Reading a minibinder's interface with ZC3H12B

The surface this binder covers lies on the RNase NYN domain of human ZC3H12B, a probable ribonuclease. It runs from strands bearing valines and arginines to a helical patch where phenylalanine and leucine sit among charged side chains. The binder is a 64-residue miniprotein that lays two helices across it.

Target sequence: LRPVVIDGSNVAMSHGNKEEFSCRGIQLAVDWFLDKGHKDITVFVPAWRKEQSRPDAPITDQDILRKLEKEKILVFTPSRRVQGRRVVCYDDRFIVKLAFDSDGIIVSNDNYRDLQVEKPEWKKFIEERLLMYSFVNDKFMPPDDPLGRHGPSLEN

Starting binder: GAMTVDELQREVDELADEMVEAWRESGGNPRELIAELERRQEPIFERFDREEREEEERQEAEEQ

Backbone model:
């Protein structure tokens, strides 16, 4: 099975209907891959998501982030507050680079268009290895064809 | 003048890009990459803090 790299913010916001960062969505996606027998799963989430929920950045089930980090599934990318602003490392570079180097797949509904323009060597990889998905309530639903006819193959 | 927050963000971005490029052939552990990135970022934040403090000191001296 190929390594799985999950865009945590994309999945959490998708489960939260683009209104909140729903950490339950991350757990649901991780559990789907674990149930299929995947062992190499990495989730990236910005470290500032550990901050307390606010009306302009609502987050639910936040304890899931620390739980998954302890299980060595989730990795926080650095961020720091400076003069009331967040200075961040953008997750998309880490997500695509890890998947590219490990011959893995990317779980996200973002095509990473800016990265495709900036790094043309990643364009074909993203086009072939992006696994898009949907949620129906708490059901994580990647494409129906695990052999890649309508999405990337999960098998190497 | 002192480094702005926008300039600080750009330096953090440039360092992250360099680290990601160095990682490309190793298949490296993402946790080790993040830890090294955090170590390398610290001098950039220290410089920002120092320049901010020095600017405050100059302004206080001018007000006297």
């Amino acid at each position: 099975l190929r390594p799985v790299v999950i865009d945590g913010s994309n999945v959490a916001m998708s489960h939260g209907n683009k209104e909140e960062f729903s950490c339950r969505g991350i757990q649901l996606a991780v559990d789907w891959f674990l149930d299929k027998g995947h062992k190499d799963i990495t989730v990236f989430v910005p470290a500032w998501r550990k901050e307390q929920s606010r009306p302009d950045a609502p987050i639910t089930d936040q304890d899931i982030l620390r739980k998954l980090e302890k299980e060595k599934i989730l990795v926080f990318t650095p961020s720091r507050r400076v003069q009331g602003r967040r200075v961040v490392c953008y997750d998309d570079r880490f997500i695509v680079k890890l998947a590219f180097d490990s011959d893995g797949i990317i779980v996200s509904n973002d095509n990473y268009r800016d990265l495709q323009v900036e790094k043309p060597e990643w364009k074909k990889f993203i086009e072939e290895r992006l696994l898009m998905y949907s949620f129906v309530n708490d059901k994580f639903m990647p494409p129906d064809d695990p052999l890649g006819r309508h999405g990337p193959s999960l098998e190497n | 003048g002192a480094m702005t927050v926008d300039e600080l963000q750009r330096e953090v971005d440039e360092l992250a890009d360099e680290m990601v490029e160095a990682w490309r052939e190793s298949g490296g552990n993402p946790r080790e990459l993040i830890a090294e990135l955090e170590r390398r970022q610290e001098p950039i934040f220290e410089r920002f803090d120092r320049e901010e403090r020095e600017e405050e000191e100059r302004q206080e001296a001018e007000e006297q």

All structures and effects on binding here come from computation, so they are presumably reasonable guesses, but none is a measurement. Each design makes replacements in the parent, the best binder so far, and is compared with it.

1. Binder Arg31 hydrogen-bonds to the backbone of target Lys72 and Leu74, binder Ile34 rests on target Thr77, Pro78 and Phe94, and binder Arg58 has no lasting contact. What is the expected outcome of p.Arg31Asp, p.Ile34Phe and p.Arg58Glu? Prediction: Binding is likely much impaired, and the parent stays. The binder shifts, Asp31 loses the hydrogen bonds, and Phe34 spreads onto target Val75 and Phe76. Charge reversal or the bulkier ring may be responsible, but their effects cannot be separated.

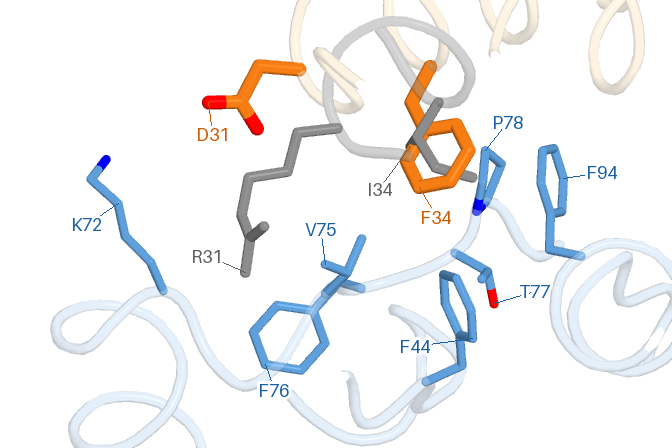
Replacements p.Ile34Phe and p.Arg31Asp, with old side chains gray, new ones orange, and target residues including Lys72, Val75 and Phe94 blue. Here and below, any dashes link polar atoms that lie close in one sampled model; only those that persist from model to model count as bonds in the text.

2. Binder Val5 touches target Gln83 and Arg85, while binder Gln9 meets target Val87 and Val88. Binder Pro30 sits against target Phe44 and Leu98, and binder Phe45 against target Arg80, Val82 and Val87. Do p.Val5Tyr, p.Gln9Trp, p.Pro30Gln and p.Phe45Gln improve recognition? Prediction: No, modelled recognition worsens, and none is kept. The binder docks differently, with both new glutamines bonding to target backbone. Losing the ring at position 45 may loosen its hold on the valines.

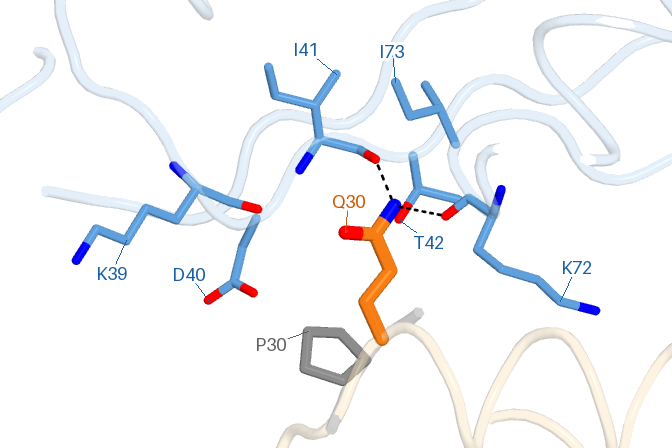
Replacement p.Pro30Gln near target Ile41 and Lys72, with the old binder laid onto the new pose.

3. Binder Phe45, in the second helix, covers target Arg80, Val82 and Val87. Is the p.Phe45Tyr variant a weaker or stronger partner? Prediction: Stronger, it appears, and it becomes the parent. Tyr45 touches the same three residues, so the contacts do not explain the gain. Its hydroxyl may suit a site where hydrophobic surface borders an arginine.

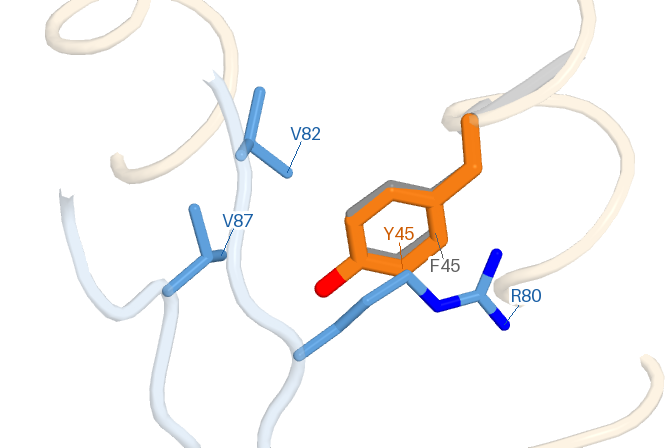
Replacement p.Phe45Tyr with target Arg80, Val82 and Val87.

4. Binder Gln9 bonds to the backbone of target Val88, binder Trp23 and Ile34 share target Phe94, and binder Tyr45 covers target Val82 and Val87. What is expected of p.Gln9Thr, p.Trp23His, p.Ile34Tyr and p.Tyr45Phe? Prediction: Binding is likely far poorer, so the parent stands. In a changed pose, His23 bonds to target Asp40, Tyr34 touches only target Val75, and Thr9 lacks the backbone bond. Disturbing both ends of the interface at once probably unseats it.

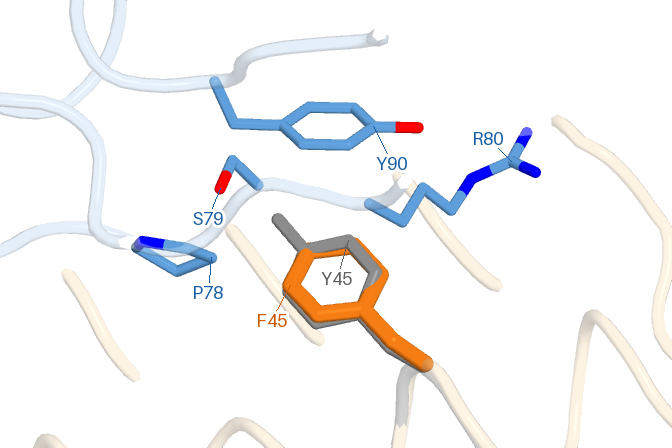
Replacement p.Tyr45Phe near target Pro78, Arg80 and Tyr90, with the old binder laid onto the new pose.

5. Binder Gln9 lies on target Val87, while binder Asp17 and Glu21 form salt bridges with target Arg93 and Lys119, respectively. Do p.Gln9Trp, p.Asp17Gln and p.Glu21Tyr improve recognition? Prediction: No, computed recognition is about the same, and the parent stays. Trp9 retains the bond to the backbone of target Val88. Gln17 and Tyr21 both hydrogen-bond to target Glu118, and the tyrosine reaches target Trp122. These gains may just offset the two lost salt bridges.

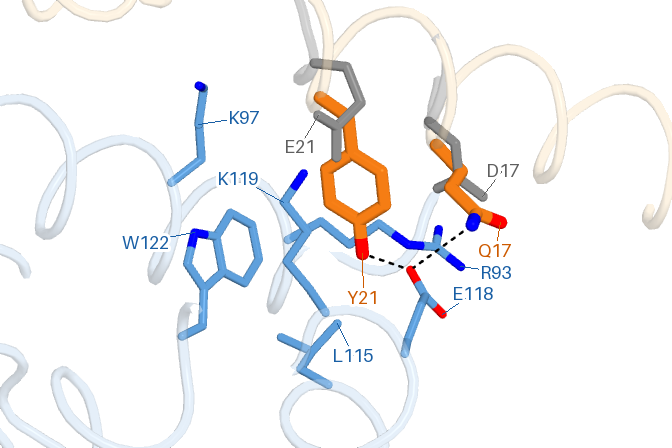
Replacements p.Glu21Tyr and p.Asp17Gln with target Arg93, Glu118, Lys119 and Trp122.

6. Binder Asp17 pairs with target Arg93 but lies near target Glu118, another acid. Binder Glu21 pairs with target Lys119, and binder Arg24 sits near the like charge of target Lys97. Do p.Asp17Asn, p.Glu21Asp and p.Arg24Ala make a weaker or stronger partner? Prediction: Slightly stronger, it appears, and all three carry forward. Asn17 still touches target Arg93, and Asp21 bridges to both target Arg93 and Lys119, though it is now near Glu118. Ala24 makes no contact. Reduced repulsion overall is a plausible reason.

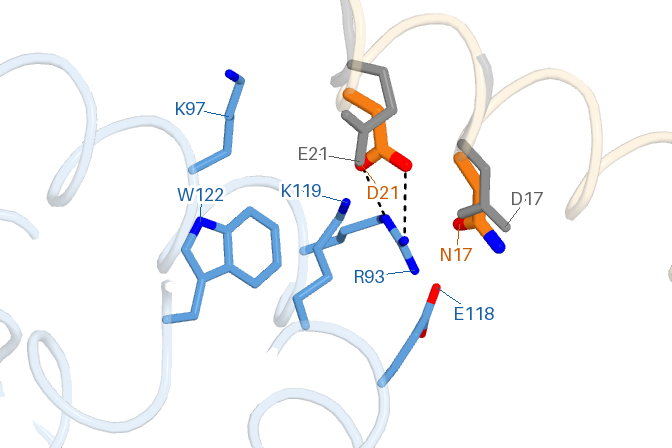
Replacements p.Glu21Asp and p.Asp17Asn with target Arg93, Lys97, Glu118 and Lys119.

7. Binder Pro30, early in the second helix, now nestles against target Phe44 and Val75. What is the expected outcome of p.Pro30Ala? Prediction: Binding is likely comparable, and the parent is retained. Ala30 touches the same pair, suggesting that a small nonpolar side chain suffices without the proline ring.

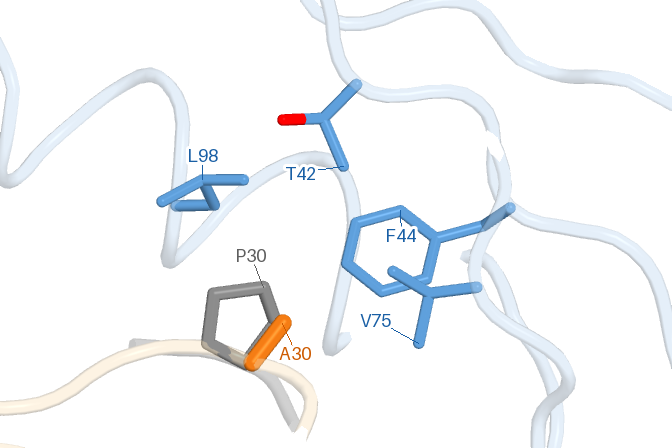
Replacement p.Pro30Ala with target Phe44, Val75 and Leu98.

8. At that same contact with target Phe44 and Val75, does p.Pro30Tyr improve recognition? Prediction: No, predicted recognition worsens, so proline stays. Tyr30 turns to target Lys97 and Leu98 and bonds to target Asp101, while binder Trp23 loses its contacts with the first two. The large ring seems to compete with the tryptophan for room.

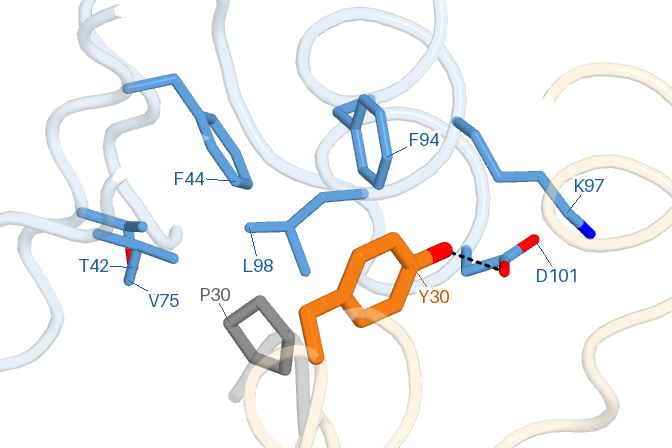
Replacement p.Pro30Tyr with target Phe44, Lys97, Leu98 and Asp101.

9. Binder Asn17 touches target Arg93, binder Arg31 bonds to target backbone, and binder Tyr45 covers target Arg80, Val82 and Val87. Do p.Asn17Gln, p.Arg31Asn and p.Tyr45Trp make a weaker or stronger partner? Prediction: Slightly weaker, it appears, and they are dropped. Gln17 adds a hydrogen bond to target Arg93 and Trp45 keeps the tyrosine's partners, but Asn31 only grazes target Val75. Binder Leu8 and Phe48 each lose a contact, perhaps crowded by the larger ring.

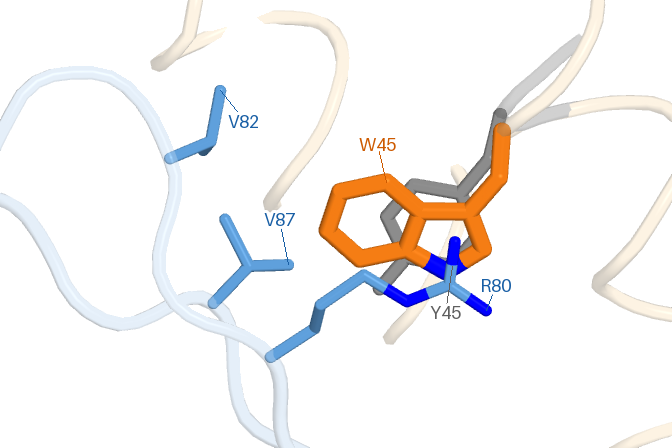
Replacement p.Tyr45Trp with target Arg80, Val82 and Val87.

10. Binder Val5 meets target Gln83 and Arg85, and binder Asp13 brushes target Val88 and Tyr90. Binder Ser26 has no regular partner, and binder Pro30 meets target Phe44 and Val75. What is expected of p.Val5Leu, p.Asp13Gln, p.Ser26Thr and p.Pro30Ala? Prediction: Binding is likely a little improved, making this the parent. Leu5 extends to target Val82, and Gln13 lies against target Tyr90 and bonds to its backbone. Either could contribute, whereas Thr26 and Ala30 add no contacts.

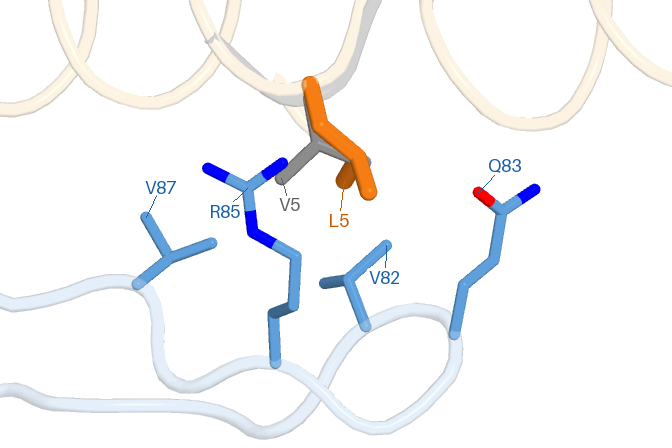
Replacement p.Val5Leu with target Val82, Gln83 and Arg85.

11. Binder Ile34 fits against target Val75, Thr77, Pro78 and Phe94. Does p.Ile34Ala improve recognition? Prediction: No, modelled recognition is essentially unaffected, and isoleucine stays. Ala34 hardly reaches the target, but binder Trp23 gains a backbone hydrogen bond with target Lys97 and binder Thr26 meets target Asp101. These may compensate, or the isoleucine may matter less than its contacts suggest.

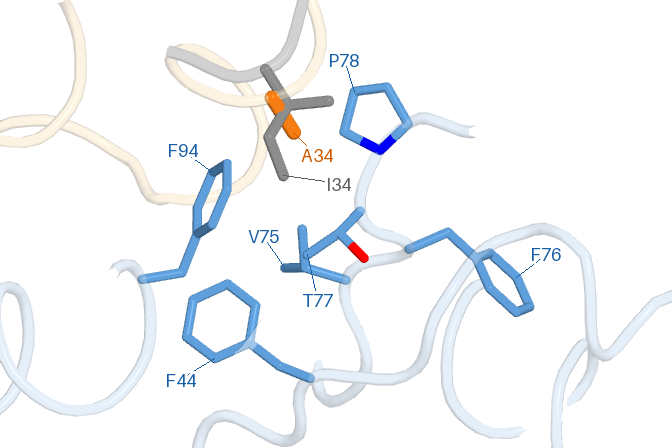
Replacement p.Ile34Ala with target Val75, Thr77, Pro78 and Phe94.

12. Binder Ala22 has no target partner, and binder Arg31 now bonds to the backbone of target Glu69 and Leu74. Binder Ile34 covers the patch around target Pro78, which binder Gln41 only skims. Do p.Ala22Arg, p.Arg31Ala, p.Ile34Met and p.Gln41Leu make a weaker or stronger partner? Prediction: Apparently neither, so the parent remains. Met34 keeps the isoleucine's contacts, Leu41 settles on target Pro78, and Ala31 gives up the backbone bonds. Those bonds seem dispensable, unless the added packing balances their loss.

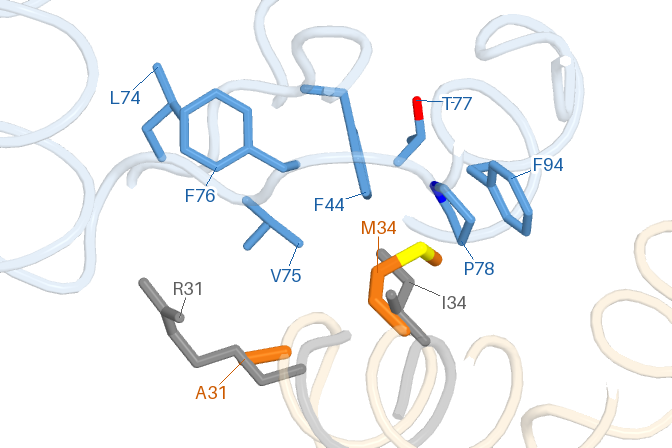
Replacements p.Ile34Met and p.Arg31Ala with target Leu74, Val75, Pro78 and Phe94.

13. Binder Leu8 touches target Val82 and Val87, and binder Gln13 bonds to target Tyr90. Binder Asn17 meets target Arg93, and binder Gln41 skims target Pro78 and Cys89. What is expected of p.Leu8Trp, p.Gln13Met, p.Asn17Tyr and p.Gln41Trp? Prediction: Binding is likely severely impaired, and none is kept. The binder cannot be placed reliably, so its new contacts are unknown. Three added aromatics may overfill the interface, and methionine cannot reproduce glutamine's hydrogen bonding.

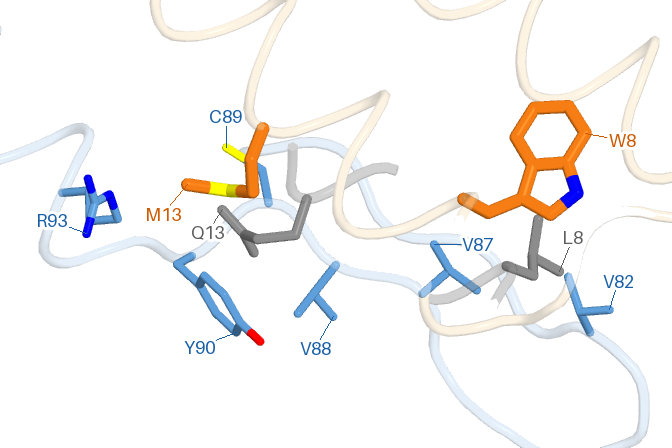
Replacements p.Gln13Met and p.Leu8Trp with target Val82, Val87 and Tyr90.

14. Binder Val20 touches target Arg93, Phe94 and Lys97, binder Arg31 bonds to target backbone, and binder Glu63 has no lasting contact. Do p.Val20Ala, p.Arg31Ala and p.Glu63Asn improve recognition? Prediction: No, expected recognition hardly changes, and the parent stands. Ala20 still reaches target Arg93 and Phe94, and binder Ala16 joins it on the phenylalanine, perhaps compensating. Losing the arginine's bonds again carries no evident cost.

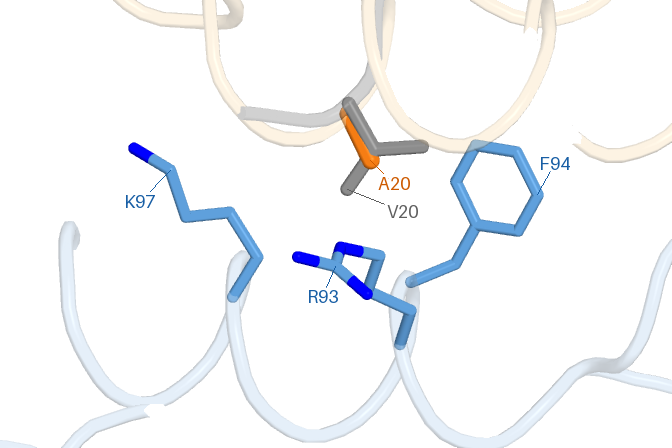
Replacement p.Val20Ala with target Arg93, Phe94 and Lys97.

15. Binder Asp6 pairs with target Arg85, binder Gln9 and Arg31 bond to target backbone, and binder Val20 rests on the helix bearing target Phe94. Do p.Asp6Glu, p.Gln9Ser, p.Val20Lys and p.Arg31Glu make a weaker or stronger partner? Prediction: Weaker, it appears, and the parent is kept. Glu31 gains a salt bridge to target Lys72, but Glu6 and Lys20 disengage, Ser9 loses the backbone bond, and binder Asp21 loses both salt bridges. Lysine may be unwelcome between target Arg93 and Lys97, though it is not tested alone.

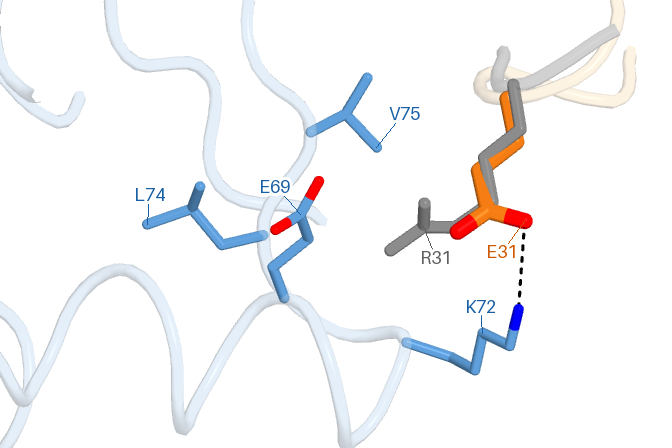
Replacement p.Arg31Glu with target Glu69, Lys72, Leu74 and Val75.

16. Binder Leu5 lies across target Val82, Gln83 and Arg85. What is the expected outcome of p.Leu5Glu? Prediction: Binding is likely comparable, and leucine stays. Glu5 forms a salt bridge with target Arg85 while binder Asp6 loses its own, so one acid seems merely to take over from another.

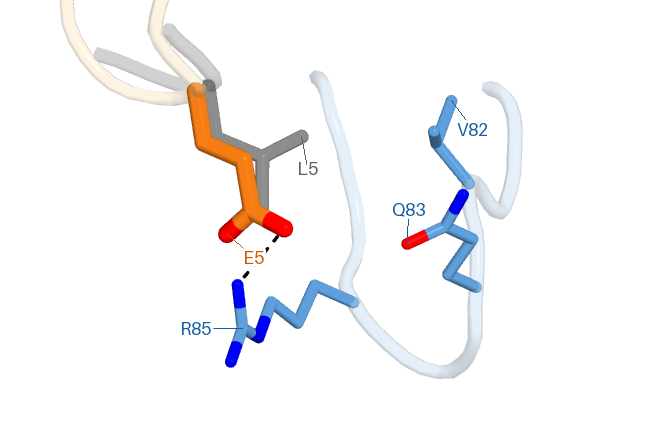
Replacement p.Leu5Glu with target Val82, Gln83 and Arg85.

17. Binder Gly28 sits in the loop between the helices, without a regular target partner. Does p.Gly28Leu improve recognition? Prediction: Yes, computed recognition improves, and this becomes the parent. Leu28 has no such partner either, so contacts offer no explanation. Replacing a flexible glycine might steady the turn that positions the helices.

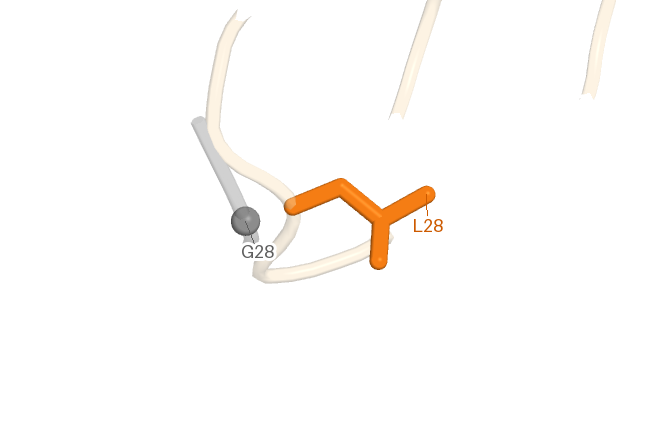
Replacement p.Gly28Leu, with no target residue near enough to be drawn.

18. Binder Trp23 spreads over target Phe94, Lys97 and Leu98. Is the p.Trp23Arg variant a weaker or stronger partner? Prediction: Apparently neither, and tryptophan stays. Arg23 instead forms a salt bridge with target Asp101, which may repay the lost aromatic packing.

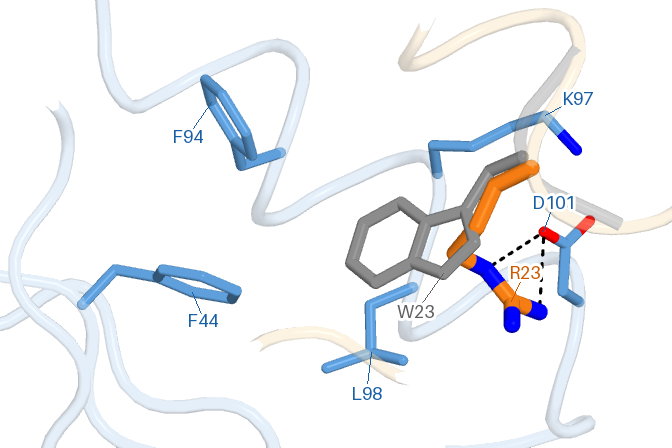
Replacement p.Trp23Arg with target Phe94, Lys97, Leu98 and Asp101.

The best overall is design 17, predicted to bind far better than the start, with a confidently modelled interface. It carries p.Val5Leu, p.Asp13Gln, p.Asp17Asn, p.Glu21Asp, p.Arg24Ala, p.Ser26Thr, p.Gly28Leu, p.Pro30Ala and p.Phe45Tyr.

Final binder: GAMTLDELQREVQELANEMVDAWAETGLNARELIAELERRQEPIYERFDREEREEEERQEAEEQ

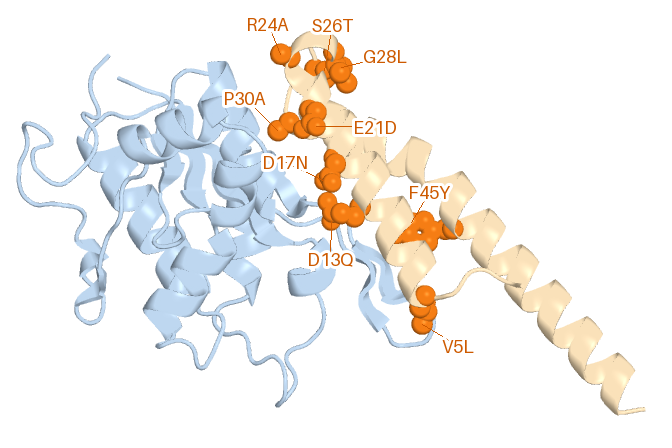
The whole final complex, with the target pale blue, the binder pale orange, and side chains that differ from the start as orange spheres.

Against the target's Val82 and Val87, the predictions favor tyrosine at binder position 45, with aliphatic side chains at 5, 8 and 12. Around that cluster, binder Gln9 and Gln13 bond to target backbone, and binder Asp6 and Glu42 pair with target Arg85 and Arg80. Target Phe94 is covered by binder Val20, Trp23, Leu33, Ile34 and Leu37, although alanine at 20 or 34, or arginine at 23, is tolerated. Facing the target's charged patch, the predictions slightly favor the combination of a neutral amide at 17, aspartate at 21 and alanine at 24. In the binder's loop, they prefer leucine to glycine at 28.

The predictions also favor keeping binder position 30 small, avoiding tyrosine. Other cautions are less certain because they come from combined replacements: aromatics at 34, acids at 31, lysine at 20, loss of the ring at 45, and several bulky rings added together all occur in designs expected to bind less well.